# Side-chain changes in a minibinder against a TonB-dependent receptor

The site on this TonB-dependent receptor from Alphaproteobacteria posed a mixed chemical problem. Aromatic and aliphatic side chains lay beside charged and hydrogen-bonding groups, largely on strands and loops, so a binder had to cover nonpolar surface without leaving polar groups unpartnered.

Target sequence, possibly one domain of the receptor: MRASSTDPLSQFTVDVVFFSGTEQFATETYQVSATTWYMAEQQALHMSVGSAYDNSRIPDLSRTANVRAA

Starting 86-residue minibinder: HLRKMSPEELRELKLAMLRLIKNIPPLMEEGKAPEAVRRLADVLREKGAAPPAVLDRAQRTVEANPNDPKAVVNAVLDIYEAAKAQ

The two are predicted to dock like this:
Amino acid sequence: MRASSTDPLSQFTVDVVFFSGTEQFATETYQVSATTWYMAEQQALHMSVGSAYDNSRIPDLSRTANVRAA
Amino acid sequence: HLRKMSPEELRELKLAMLRLIKNIPPLMEEGKAPEAVRRLADVLREKGAAPPAVLDRAQRTVEANPNDPKAVVNAVLDIYEAAKAQ
Repeated sequence: MRASSTDPLSQFTVDVVFFSGTEQFATETYQVSATTWYMAEQQALHMSVGSAYDNSRIPDLSRTANVRAA
Repeated sequence: HLRKMSPEELRELKLAMLRLIKNIPPLMEEGKAPEAVRRLADVLREKGAAPPAVLDRAQRTVEANPNDPKAVVNAVLDIYEAAKAQ
């Protein structure tokens, strides 16, 4: 789902959760202005690039973005 | 002359590393990141499970960069990888 550039922006609080395999080891929270929850999650994932937790040496590193319920 | 950790010990070390990494924000807020890394290094030093030079370097890196979370993460990973490589 993708919104047009003229759609109004909403505020989202997005948690990016970092895992090593199945082990959750960090969460970073972002305040994001976006048109949709999906775009907010994608923006938060982009913001997490360069995080201290975005380190490829961490075994089986992965992450998910979750918009908090309002 | 270095001791190899068992698979179970390495799994526990990985979990200790991840807990330290999870706690970096409050540790840095309280100025305690160097102490936390030193304690982890000391466990491995007592076990003879990693080269002392690697442990010393990791500690010095955090002491020089106590408010840089990337430096702390890298130092903890240096410790973990050194123990795993035995």

All structures and effects on binding described here were computed by a predictive model, not measured in a laboratory.

Binder helix 1 lay against target Ser20, Glu23 and Phe25 in the strands and reached loop residues Tyr53 and Pro59. Helix 4 followed the target from Gly50 to Ile58. Each mutant was made from and compared with the baseline, meaning the best design so far.

## The Phe25 and Arg57 sides of the target

The first mutant combined Lys22→Asn in helix 1 with Asp78→Glu in helix 4. The lysine had rested on target Phe25, and the aspartate had formed a salt bridge with target Arg57. The pair was expected to hurt binding. Asn22 still met the ring, but Glu78 only grazed the arginine, which also lost its hydrogen bond from binder Asn74. Weaker polar pairing was a plausible cause, although neither change was tested alone.

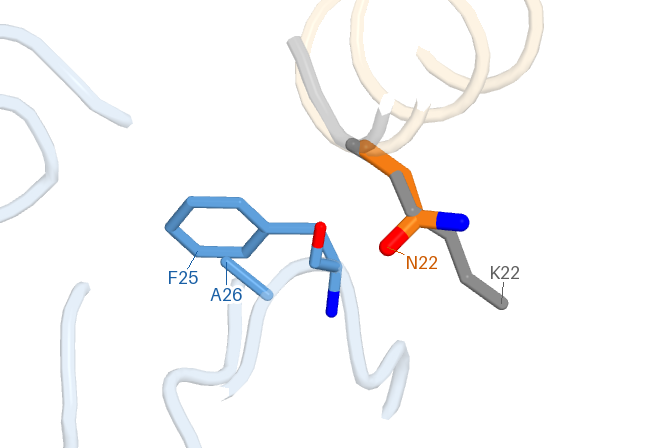
Lys22→Asn near target Phe25 and Ala26, with the old side chain gray, the new one orange and target residues blue. Only one of the repeated predictions is pictured each time, with dashes for its possible hydrogen bonds; the text goes by what most predictions agree on, which may be fewer bonds.

Asn23→Asp altered a helix 1 residue with no stable target contact. It was expected to make little difference, and the baseline stayed. Asp23 likewise found no partner, although the backbone of binder Lys22 gained a hydrogen bond to target Tyr53.

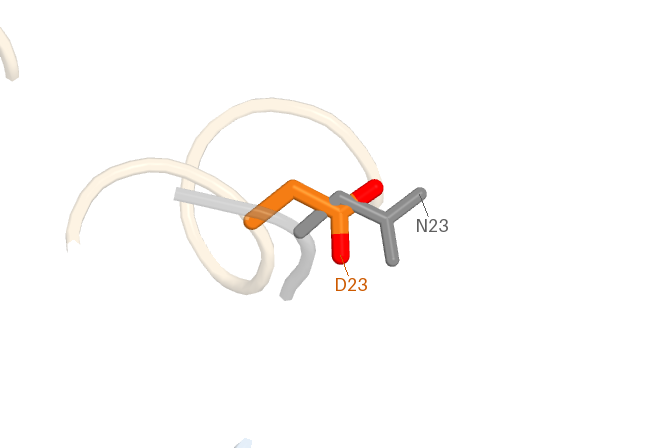
Asn23→Asp, with no target residue close enough to draw.

Leu77→Lys replaced a helix 4 side chain lying against target Arg57 and Ile58. This was expected to hurt greatly. No reliable binding arrangement emerged, perhaps because a positive charge had replaced nonpolar packing beside an arginine.

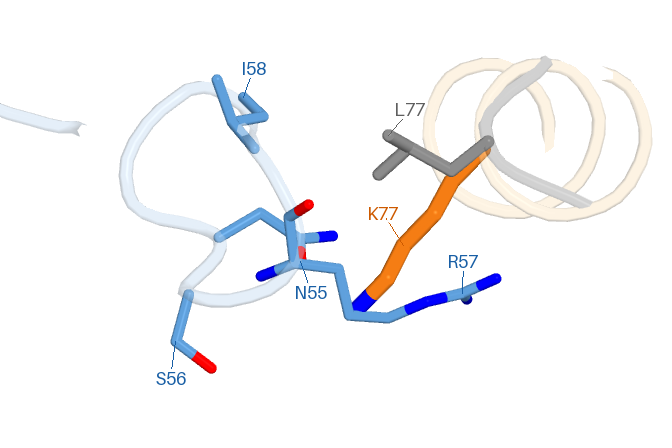
Leu77→Lys laid onto the baseline pose, with target Asn55, Ser56, Arg57 and Ile58.

Glu81→Asp shortened a helix 4 residue that formed a salt bridge with target Arg57. The shorter acid was expected to hurt. The bridge survived and the backbone of binder Leu77 gained a hydrogen bond to Arg57, but binder Asn74 lost its bond to that arginine and Val73 left target Asn55. Keeping the bridge with less reach may have displaced the helix.

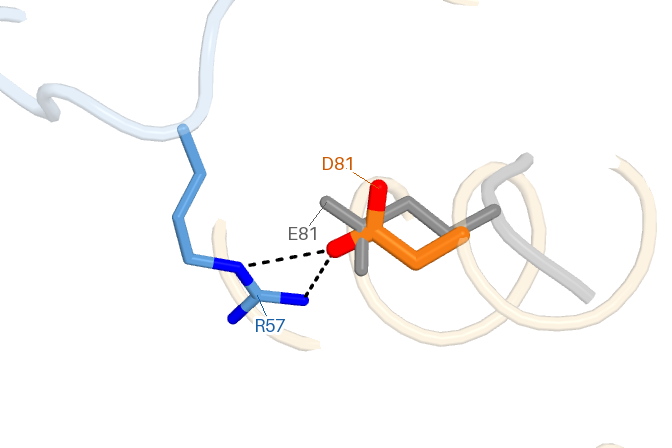
Glu81→Asp beside target Arg57.

## A binder loop and the length of helix 1

Ala50→Phe enlarged a binder loop residue that had no steady contact with the target. The change was expected to hurt. Phe50 stayed off the interface, while binder Tyr80 gained contact with target Pro59; the contacts did not explain the result.

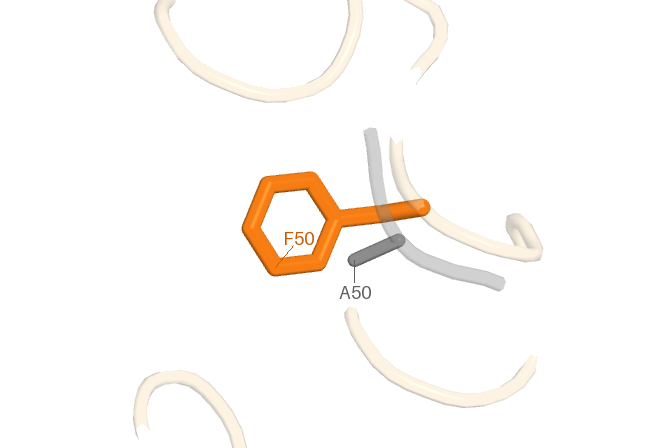
Ala50→Phe, with no target residue within drawing range.

Lys14→Thr and Lys22→Met were made together. Lys14 had hydrogen-bonded to target Ser20 and leaned on target Pro59, while Lys22 touched target Phe25. A large loss of binding was expected. Met22 retained the ring contact, but Thr14 held neither former partner, and binder Val73 left target Asn55. The short reach of threonine was a likely contributor, though it was not isolated.

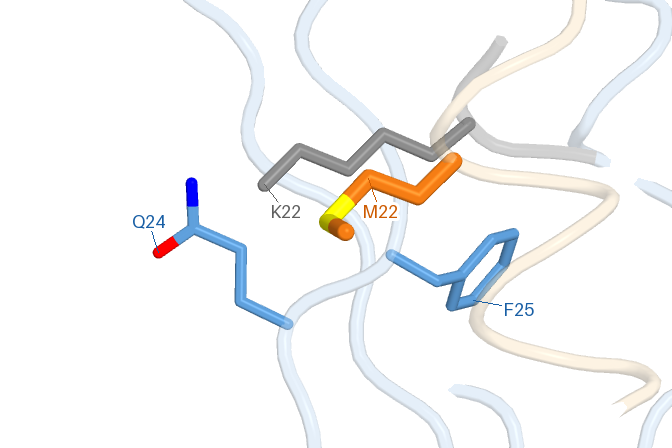
Lys22→Met near target Gln24 and Phe25.

Pro25→Ile changed a helix 1 residue that just brushed target Tyr53. It was expected to hurt severely. Isoleucine made no lasting contact, but losing so light a touch seemed insufficient as an explanation. Proline's compact ring or its influence on helix shape may have mattered.

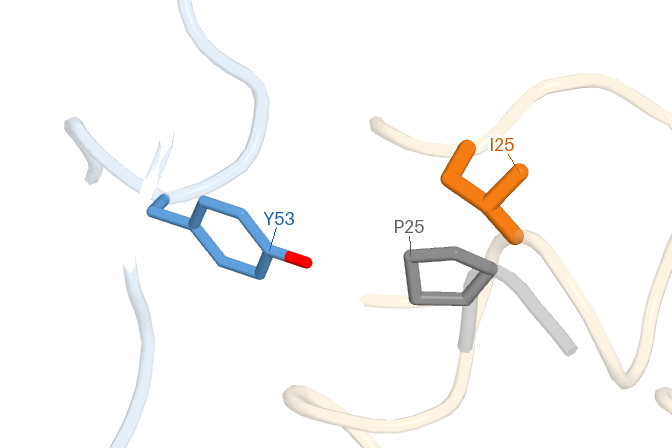
Pro25→Ile next to target Tyr53.

## The target stretch from Gly50 to Ile58

The next mutant paired Pro26→Arg in helix 1 with Lys70→Arg in helix 4. Pro26 had no regular target partner, whereas Lys70 hydrogen-bonded to the backbone of target Gly50 and touched target Ala52. Together the changes were expected to help, and both entered the baseline. Arg70 made the same contacts as lysine and Arg26 made no steady ones, so the source of the benefit remained unresolved.

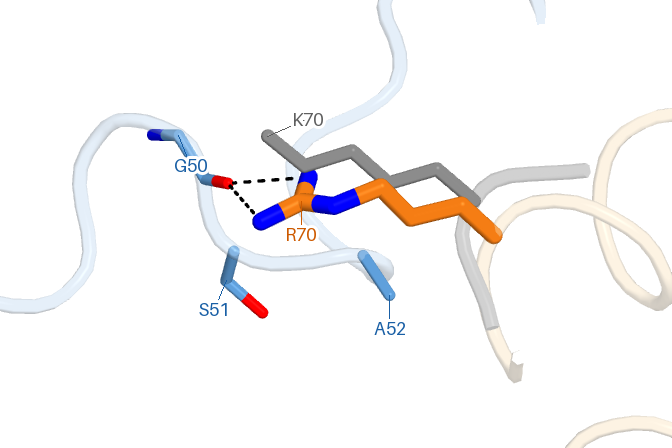
Lys70→Arg alongside target Gly50, Ser51 and Ala52.

Val73→Tyr replaced a helix 4 residue nestled against target Tyr53 and Asn55. Tyrosine was expected to hurt greatly. The complex could not be modelled with confidence, possibly because the ring was too large for the space valine had occupied.

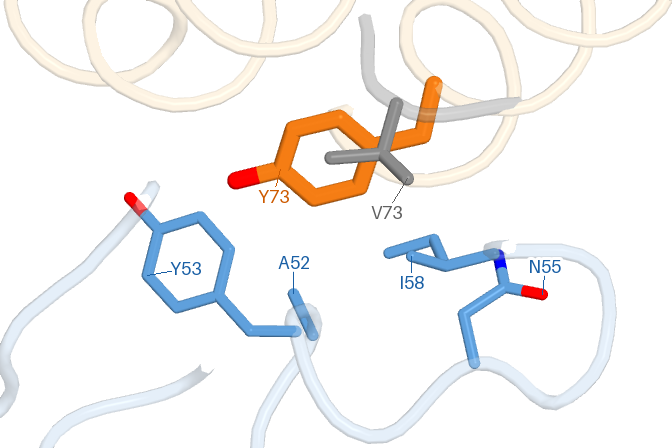
Val73→Tyr among target Ala52, Tyr53, Asn55 and Ile58.

Leu77→Gly removed the side chain that covered target Arg57 and Ile58. Its removal was expected to hurt. Glycine scarcely reached the arginine and, among other shifts, binder Glu81 lost its salt bridge. New packing by binder Asn74, Asp78 and Tyr80 apparently did not compensate for the missing leucine.

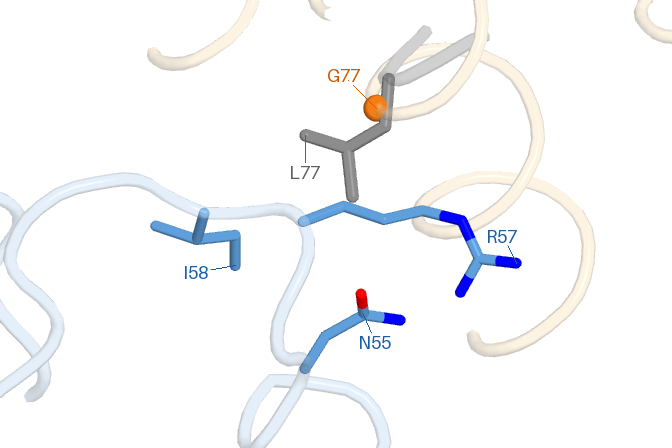
Leu77→Gly facing target Asn55, Arg57 and Ile58.

## Helix 1 in and around the contact surface

Met28→Ala trimmed a helix 1 residue with no persistent target contact. This was expected to help, and it was carried forward. Ala28 also stayed clear of the target, but binder Ile21 moved from target Phe25 to Ile58, and binder Pro25 settled on target Tyr53. The Lys22 backbone exchanged a hydrogen bond with target Phe25 for one with Tyr53, while binder Pro69 left target Ala52. The smaller residue may have acted indirectly by reseating the helix.

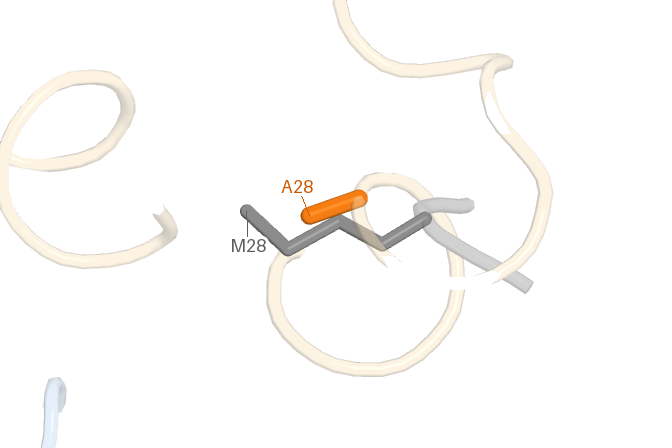
Met28→Ala, with the previous binder laid onto the new pose and no target residue near enough to draw.

Met17→Glu put an acid where helix 1 had lightly touched target Pro59. It was expected to hurt badly. Glu17 had no steady partner, and binder Ile21 lost target Ile58, although Pro69 regained target Ala52. A charge was probably poorly suited to this nonpolar margin.

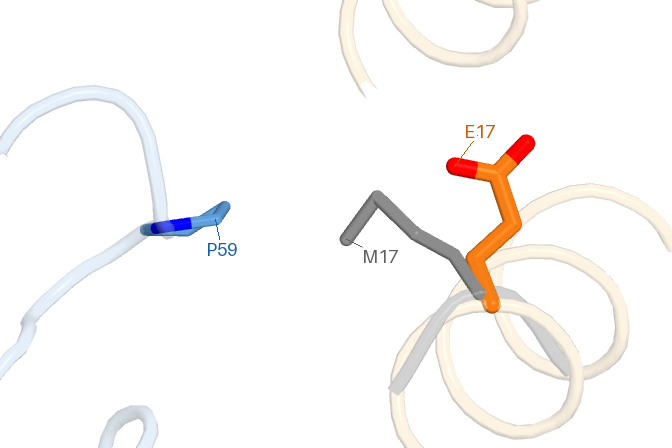
Met17→Glu near target Pro59.

## The target's strands and loop between the two helices

Leu18→Ile was combined with Leu77→Phe. Leu18 had contacted target Ser20, Glu23 and Phe25, and Leu77 now met target Asn55, Arg57 and Ile58. The combination was expected to do great harm, and it yielded no dependable pose. Branching near the backbone at 18, extra bulk at 77, or both could have spoiled the fit.

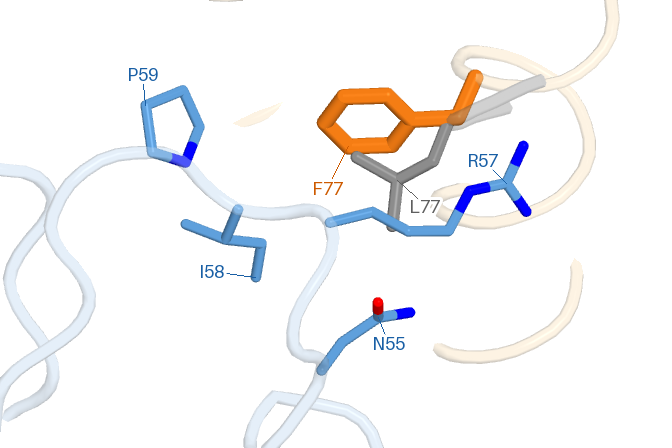
Leu77→Phe with target Asn55, Arg57, Ile58 and Pro59.

Asn74→Gln lengthened the helix 4 amide that hydrogen-bonded to target Asn55 and Arg57. The extension was expected to hurt. Gln74 only skimmed those residues, and helix 1 lost contacts with target Tyr53 and Ile58. The extra methylene probably carried the amide out of bonding position.

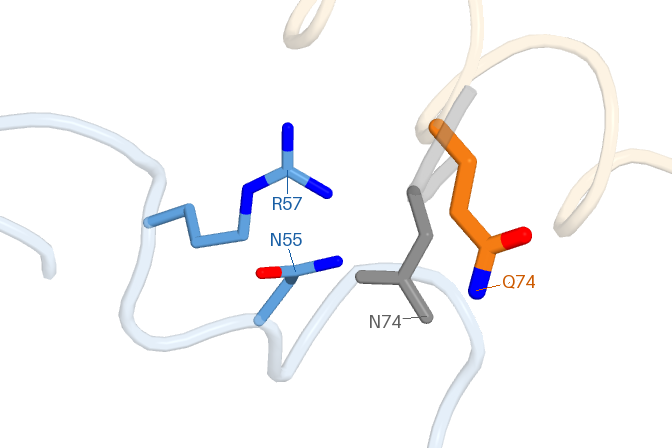
Asn74→Gln beside target Asn55 and Arg57.

Pro25→Trp introduced a large ring where the binder's proline now rested on target Tyr53. This change was expected to hurt substantially. Trp25 kept that contact and binder Ile24 joined it, so lost packing was not the explanation. As with isoleucine, the result suggested a role for proline's particular shape.

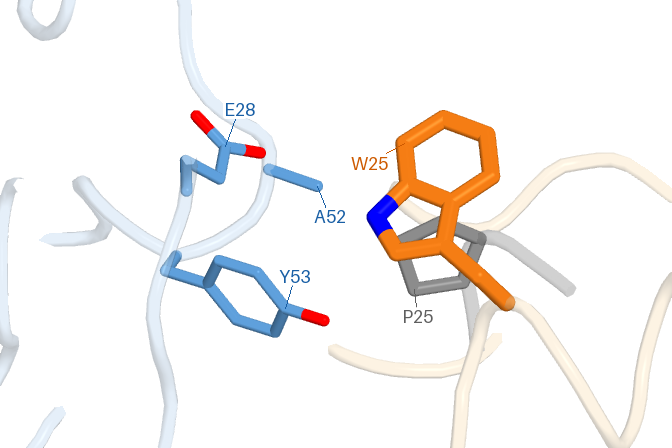
Pro25→Trp near target Glu28, Ala52 and Tyr53.

Ile21→Val shortened a helix 1 side chain touching target Tyr53 and Ile58. It was expected neither to help nor to hurt appreciably, and was not kept. Valine held only the tyrosine, suggesting that the Ile58 contact was dispensable here.

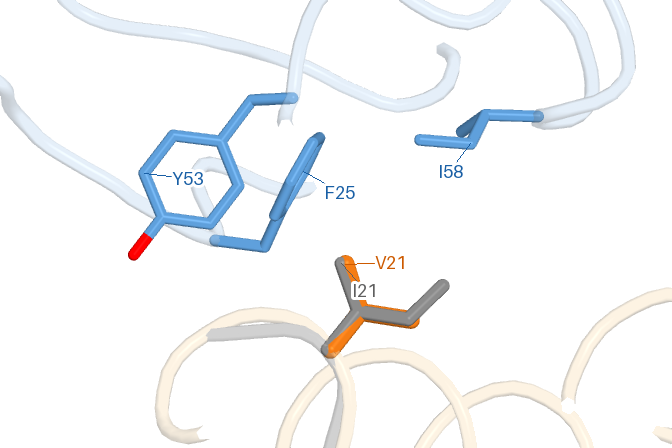
Ile21→Val among target Phe25, Tyr53 and Ile58.

Lys22→Gln neutralized a residue that lay on target Phe25 and bonded through its backbone to target Tyr53. Glutamine was expected to hurt. Both interactions persisted, while binder Ile21 gained target Phe25 and Arg70 gained target Ala52, leaving the decline unexplained.

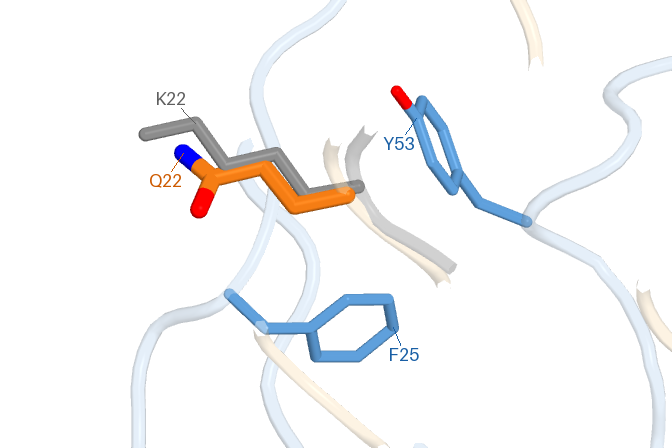
Lys22→Gln with target Phe25 and Tyr53.

Leu77→Thr placed a small polar residue where leucine met target Asn55, Arg57 and Ile58. The expected harm was large. Threonine retained only the arginine, and helix 1 lost contacts with target Tyr53 and Ile58 despite gains elsewhere. Like lysine and glycine, it probably could not reproduce leucine's nonpolar fit.

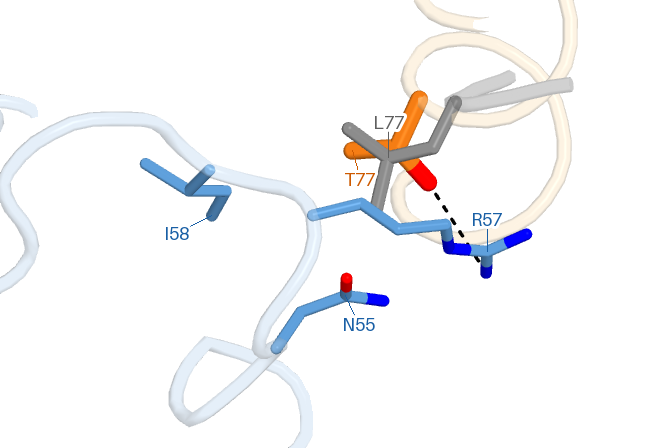
Leu77→Thr opposite target Asn55, Arg57 and Ile58.

Lys22→Gly removed the side chain lying on target Phe25, at the position whose backbone bonded to target Tyr53. The change was expected to help, and the mutant became the baseline. Gly22 kept the backbone bond, binder Ile21 gained target Phe25, Arg70 gained target Ala52, and Val73 left target Asn55. Glutamine had produced the same gains, so they alone could not explain the benefit. Having no side chain may have allowed a closer approach than lysine, asparagine, methionine or glutamine permitted.

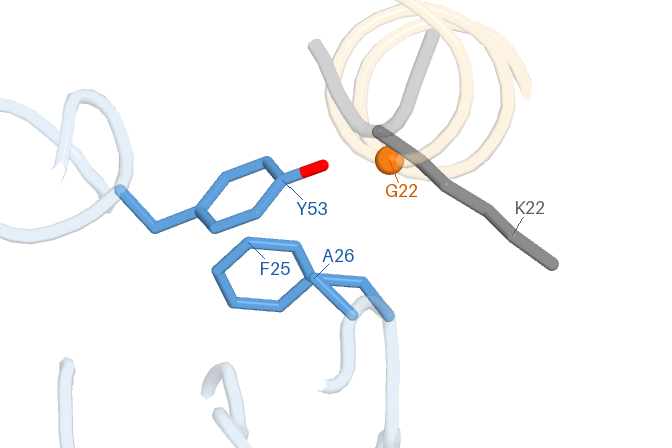
Lys22→Gly beside target Phe25, Ala26 and Tyr53.

## The whole interface

The best design carried Lys22→Gly, Pro26→Arg, Met28→Ala and Lys70→Arg. It was predicted to bind far better than the starting design, and its interface was modelled with confidence.

Final sequence: HLRKMSPEELRELKLAMLRLIGNIPRLAEEGKAPEAVRRLADVLREKGAAPPAVLDRAQRTVEANPNDPRAVVNAVLDIYEAAKAQ

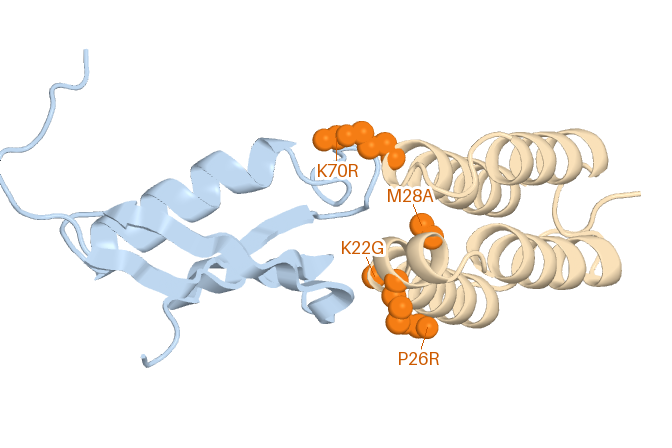
The final complex, with the target pale blue, the binder pale orange and side chains that differ from the start as orange spheres.

On binder helix 4, the predictions favored leucine at 77 against target Arg57 and Ile58, and a short amide at 74 for hydrogen bonds to target Asn55 and Arg57. Asp78 and Glu81 supplied salt bridges to that arginine, with the longer acid preferred at 81. Position 73 suited valine over a large ring. Arg70 met the backbone of target Gly50, but was favored only in a joint test with Arg26.

On helix 1, the favored design used Lys14 to reach target Ser20 and Pro59, and aliphatic Leu15, Leu18 and Ile21 to cover target Glu23, Phe25 and Tyr53, with valine tolerated at 21. The predictions preferred glycine at 22 and proline at 25 beside target Tyr53, and alanine at 28 outside the contact surface. They argued against an acid at 17, larger residues at 25 or 73, charged or small replacements at 77, and altered side-chain length at 74 or 81, even where the functional group stayed the same.